The starting design was a helical minibinder of 75 residues, modelled against a leucine-rich repeat domain-containing protein from Coprococcus. All structures and effects on binding described here were computed, and none was measured.

Target sequence: MKYYFDTNSDGYLSKKERNNAALISAKYWKISSFKGIKYFPNLKYLDCGHNNLTSLDLLGNKKLEKLNCDYNKLTALSTGNTPKLRTLYCGNNSLKTLNVSKSRSLQKLFCKPNKLTKLDVRKNKKLTAKGGIIDADKGVKIIKK

Starting design: MSEIERHEELLERHGKGETLTKEEKEVILEYVREAKRFLENPEKSKPSEYLKRAVRKGELSRILNAGNEVKQQEQ

Modelled complex:
């Protein structure tokens, strides 16, 4: 598989060059997939709200601190291993599940509305501590223990 | 001044609040469409030299924001 931004000497952008992006703001462009986001491993802030995404995979974005993916059509959101993610906006989607267990720094979670029936936050101690915010649909069972 | 540099100057003029022509706004929107194609699936599009330079300079969001501002002015 050829990556246009993963070159060493063949005339495409080097890994260092693509690593310069710390913020991507891409709202209101009717974006339907976001496969290119994995090429920005130093990304700290992503706003992809108000698009047409059906899935979002952040496996390669380990430095992410804030994510807004509100107002999409997400049925799947993979935050992967995002230990620095502090704030997540994923409301106005169609998520039936949301796994944030590896987002150990999460302090604010806005996931309303969606189609969740439960939300497991046992690994998210800052989310349930003083100053943490969980904004979820009223019928969601929040599992804290 | 290269074509890339002239187009980068266009983003600077927009950022300073200058009124751009309809043709100049369309140039900005074309850059956004290229950035969108890359973000959607980089394996299916070869980046232009302009897009490569913009990624190198950390300016993808600047391009996308300029596009939103230009769209609002036209609509």

Binder helix 2 lay along the target loop from W29 to G36, making several hydrogen bonds to its backbone. The following loop and helix 3 reached target Y4, F5 and their neighbours, while helix 4 ran beside target L23 to W29. Binder F38, V55 and L60 gathered around target F40.

The first mutant, R56→E, reversed the charge of a helix 3 arginine that formed a salt bridge with target E17. Its predicted affinity for the target was maintained. The glutamate found no lasting partner and the binder shifted, suggesting that the salt bridge was dispensable. The starting design remained the running best, since only improvements were carried forward.

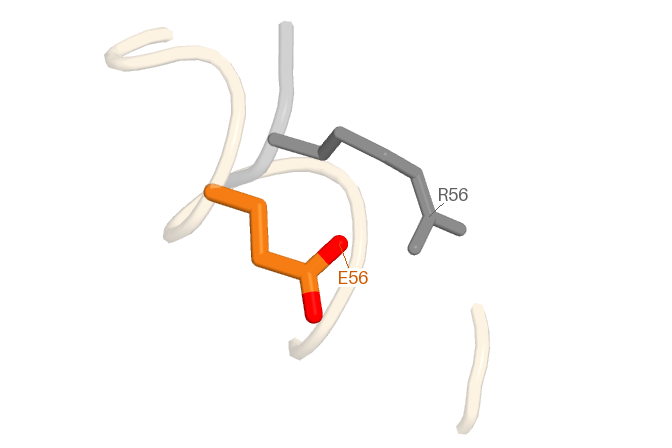
R56→E, with the old binder laid onto the new pose, the old side chain gray and the new one orange; target residues, blue in close-ups, are too distant to appear here. In every panel, a dashed line is a polar contact in that particular model; the text goes by what most predictions agree on, which may be fewer bonds.

S61→E replaced a helix 4 serine that hydrogen-bonded to the backbone of target L23 and S25. What it did to computed binding was leave it about as it was. The binder moved, and E61 lay against target S25 and hydrogen-bonded to it. New packing elsewhere may have offset the lost backbone bonds. Serine stayed.

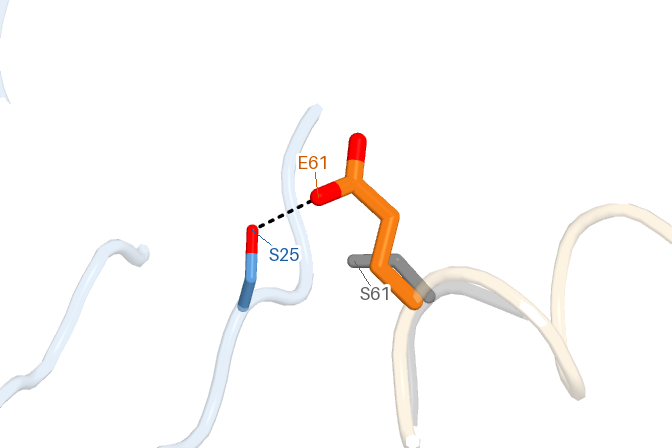
S61→E beside target S25, with the old binder laid onto the new pose.

K44→R changed a binder loop lysine that had no consistent contact with the target. Modelled in the complex, this mutant seemed no different as a binder. Arginine found no partner either, which probably explained the indifference, and it was not kept.

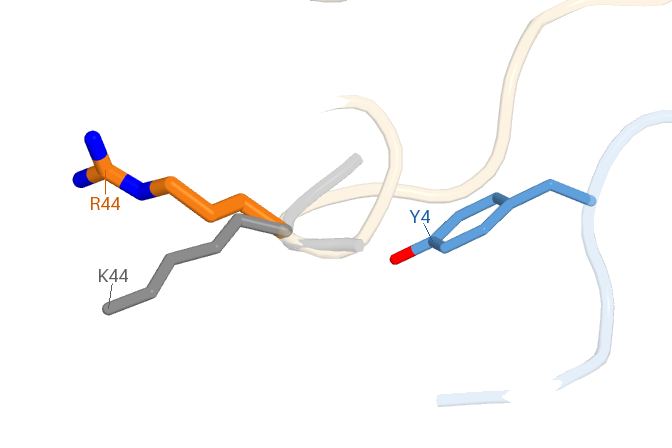
K44→R, shown with target Y4.

L39→N altered a helix 2 leucine that rested on target F34 while its backbone hydrogen-bonded to that of target K35 and G36. The mutation was predicted to weaken binding greatly. The mutant could not be placed reliably on the target, so its contacts were unknown. A polar amide was presumably a poor substitute for leucine in this hydrophobic spot.

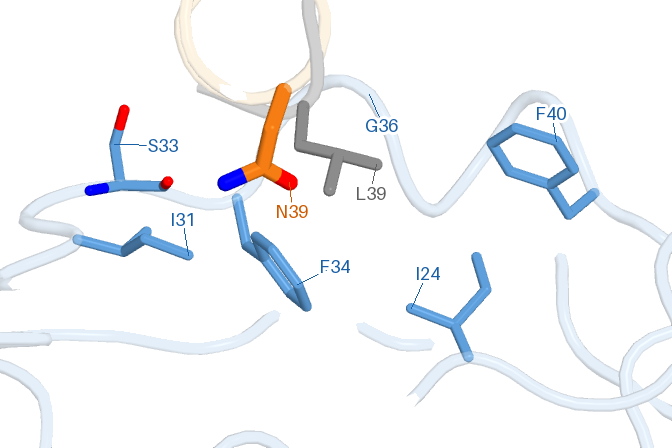
L39→N laid onto the earlier design's pose, among target I24, I31, F34 and F40.

L64→F put an aromatic ring in place of a helix 4 leucine that touched target A26 and W29. By the prediction, this mutant probably bound more strongly. Phenylalanine kept both contacts and reached target I31, while binder E40 and N68 gained hydrogen bonds to target S32 and W29, respectively. The larger, flat side chain likely fitted this nonpolar patch better. The mutant became the running best.

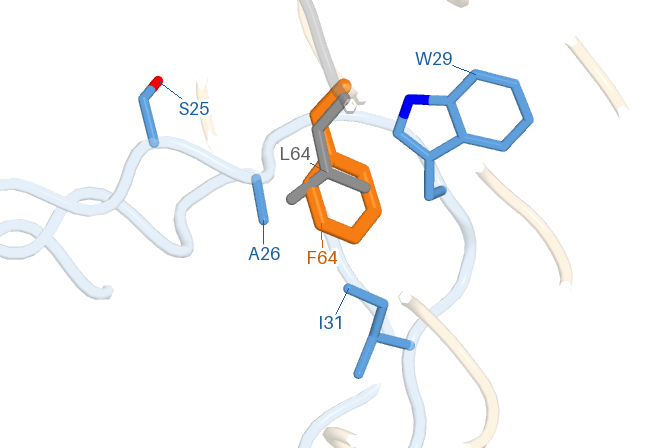
L64→F with target S25, A26, W29 and I31.

On that background, K71→L replaced a helix 4 lysine that lay against target W29 and hydrogen-bonded to the backbone of target Y28. The binder kept its predicted affinity. Leucine still touched W29, but the bond to Y28 went, as did one from binder N68 to the backbone of target K27. Those bonds apparently mattered little, and the mutation was not adopted.

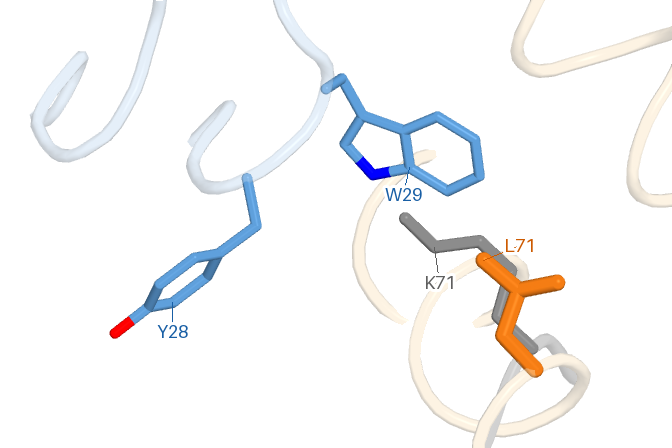
K71→L next to target Y28 and W29.

F38→P changed a helix 2 phenylalanine that, in the running best, nestled against target L13, Y39 and F40. Computed affinity decreased sharply. Proline only grazed target G36 and Y39, and binder L60 lost its hold on target F40. The loss of the ring probably emptied part of a hydrophobic cluster, and proline, lacking a backbone NH, may also have disturbed the helix.

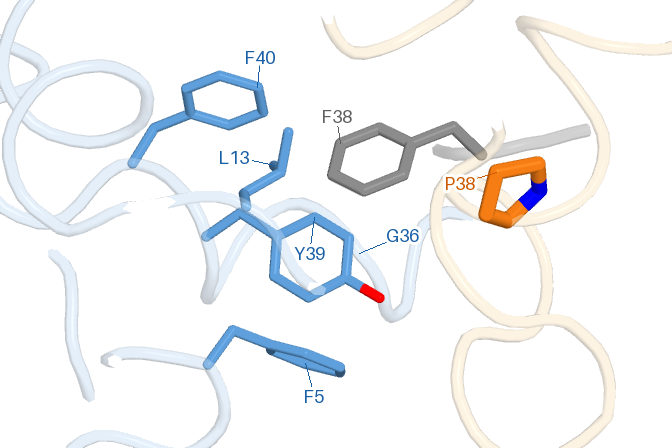
F38→P among target F5, L13, G36, Y39 and F40.

P42→H replaced the proline in the loop after binder helix 2, which sat against target F5, K35, G36 and Y39. Its predicted effect was to weaken binding. Histidine gave up those contacts and merely brushed target Y12. The compact, rigid proline likely both fitted this surface and held the loop in shape.

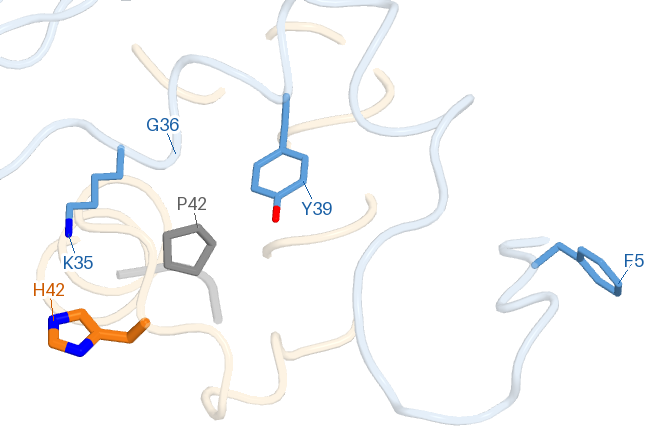
P42→H with target F5, K35, G36 and Y39.

F64→R introduced a charge where the helix 4 phenylalanine touched target A26, W29 and I31. In the modelled complex, this mutant appeared to be a far weaker binder. Arginine lay along target Y28 and W29 and hydrogen-bonded to the backbone of target K27, but the pose moved, and binder K36 and L39 lost their bonds to the target backbone. A charged group seemed unable to settle on the nonpolar patch without unseating helix 2.

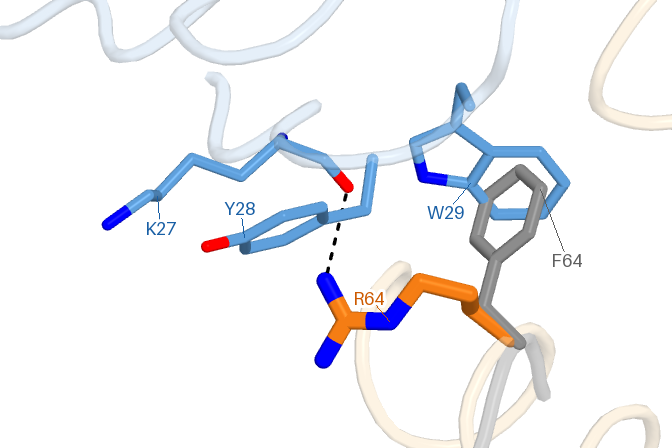
F64→R near target K27, Y28 and W29, with the old binder laid onto the new pose.

F64→W placed a larger ring system at the same position, facing target A26, W29 and I31. It weakened predicted binding, though less than arginine had. Tryptophan kept those contacts and added target S25, but binder S61 no longer rested on S25, and binder N68 lost its bond to the backbone of target K27. The extra bulk may have crowded its neighbours, so phenylalanine stayed.

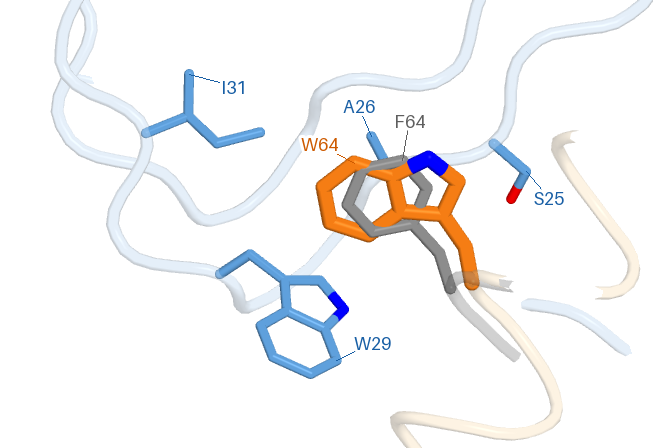
F64→W with target S25, A26, W29 and I31, the old binder laid onto the new pose.

E40→D shortened a helix 2 glutamate that touched target I31 and S33 and made hydrogen bonds with target S32 and S33. This mutant was expected to bind much less strongly. Aspartate hydrogen-bonded only with S33, losing the packing and the bonds to S32. Because the charge was unchanged, the likely cause was reach: aspartate is one methylene group shorter.

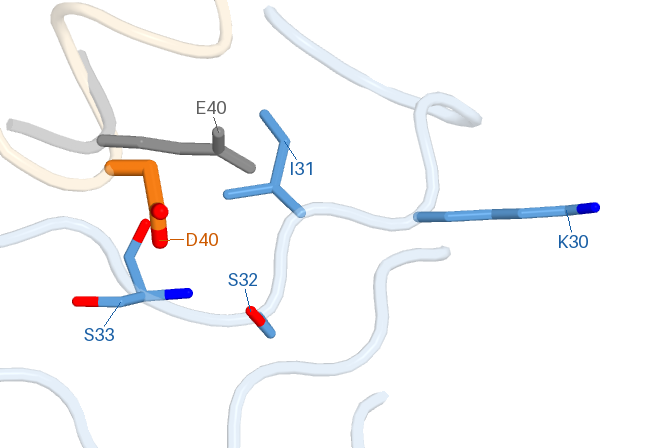
E40→D beside target K30, I31, S32 and S33.

V32→A trimmed a helix 2 valine that leaned on target W29. The binder gained predicted affinity. Alanine still touched W29, while binder E40 stopped packing against target S33, and binder F64 against target I31. The contacts did not explain the gain, although alanine favors a helix more than valine does and may have left W29 more room. V32→A joined L64→F in the running best.

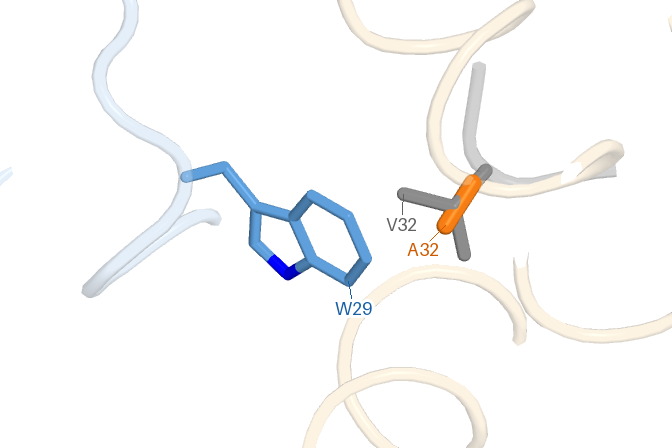
V32→A next to target W29.

S61→E was then made on this new background, where the serine touched target S25 and hydrogen-bonded to the backbone of target L23 and S25. Modelled affinity decreased. Glutamate still lay against S25 but made no hydrogen bond. Earlier, the same mutation had come with a shifted pose and a replacement bond, and the absence of that compensation may explain the difference. Serine was retained.

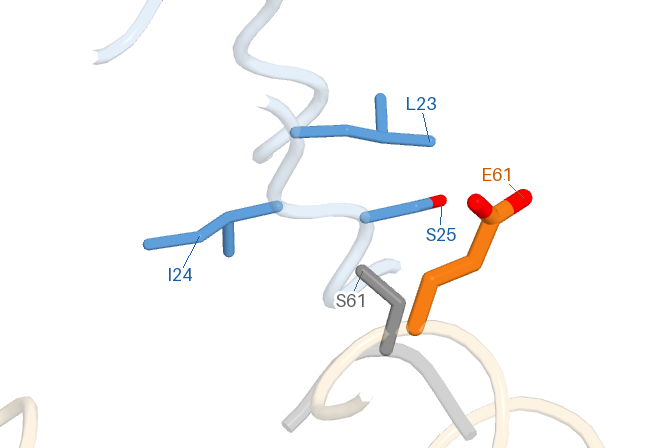
S61→E with target L23, I24 and S25.

K36→G removed a helix 2 side chain that rested on target I31. The computed effect was to leave binding much as it was. Glycine hardly reached I31, but binder L39, E40 and F64 picked up contacts, perhaps making up for the loss. The running best did not change.

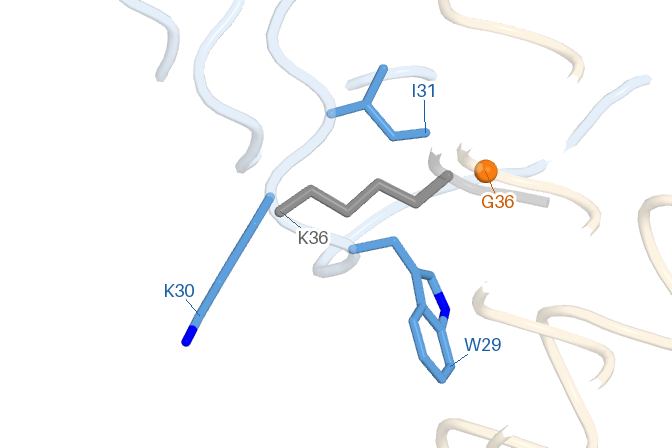
K36→G near target W29, K30 and I31.

E43→Q neutralized a binder loop glutamate that, in the running best, formed a salt bridge with target K38. As modelled, the mutant looked neither stronger nor weaker. Glutamine instead lay against target Y12 and hydrogen-bonded to it, plausibly an even trade. It was not carried forward.

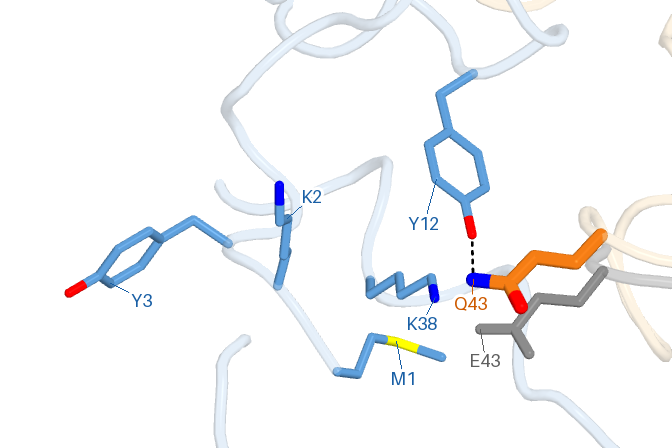
E43→Q with target M1, K2, Y3, Y12 and K38.

L60→Y enlarged a helix 4 leucine that touched target F40. The mutation was computed to weaken binding. Tyrosine kept that contact and added target I24, so the contacts alone did not account for the result. Its bulk or its polar hydroxyl may have suited the hydrophobic site poorly, and leucine stayed.

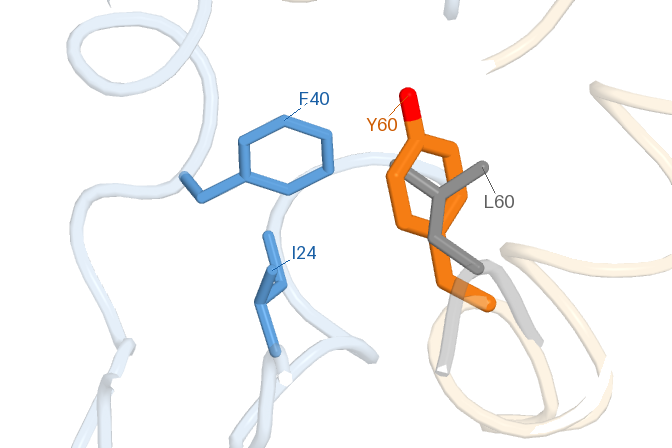
L60→Y beside target I24 and F40.

E59→R reversed the charge of a helix 4 glutamate with no lasting target contact. According to the prediction, this mutant probably bound more strongly. Arginine had no regular partner either, although neighbouring binder L60 now reached target I24. With no direct contact to explain it, the gain may have come from altered electrostatics or a small adjustment of helix 4. The mutation was kept.

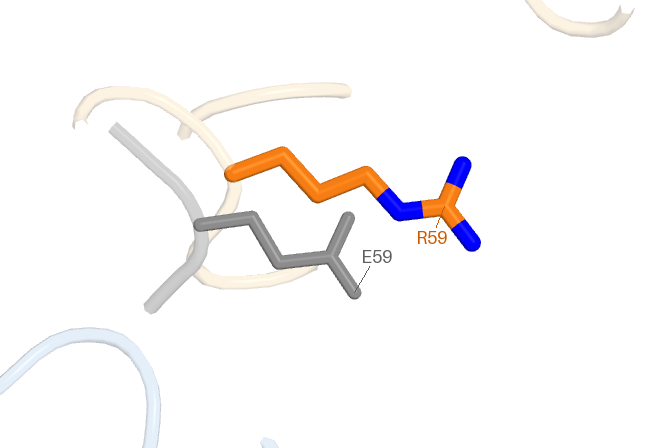
E59→R, with no target residue near enough to be drawn.

The best design overall was therefore V32→A/E59→R/L64→F, which had a confidently modelled interface and was predicted to bind far better than the start.

Final design: MSEIERHEELLERHGKGETLTKEEKEVILEYAREAKRFLENPEKSKPSEYLKRAVRKGRLSRIFNAGNEVKQQEQ

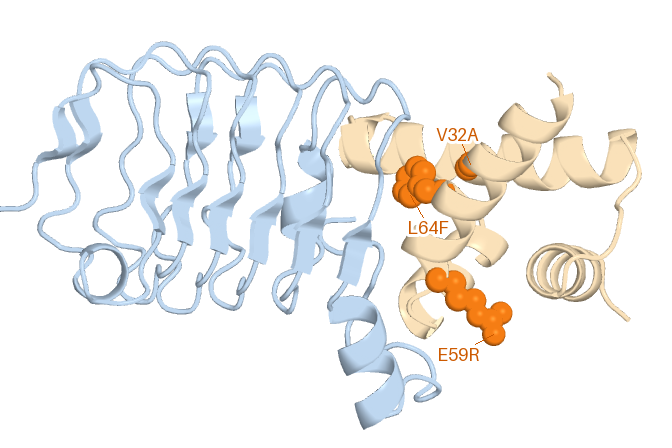
The whole final complex, with the target pale blue, the binder pale orange and the side chains of V32→A/E59→R/L64→F as orange spheres.

Against this target, the predictions favored a binder anchored by helix 2 and the loop after it. That meant an aromatic F38 against target Y39 and F40, a hydrophobic L39 on target F34, a glutamate at 40 long enough to hydrogen-bond with target S32, and a compact P42 against target K35, G36 and Y39. Around target W29, they preferred a small alanine at binder position 32 and phenylalanine at 64, ahead of leucine, tryptophan or arginine. Elsewhere on helix 4 they favored leucine at 60, serine at 61 to bond with the target backbone, and arginine at 59, apparently for indirect reasons. Binder positions 36, 43, 44, 56 and 71 tolerated the mutations tried, even when a salt bridge was lost. The changes to avoid, by these predictions, were polar or charged side chains at binder positions 39 and 64, excess bulk at 42, 60 and 64, proline at 38, glutamate at 61 and a shorter acid at 40.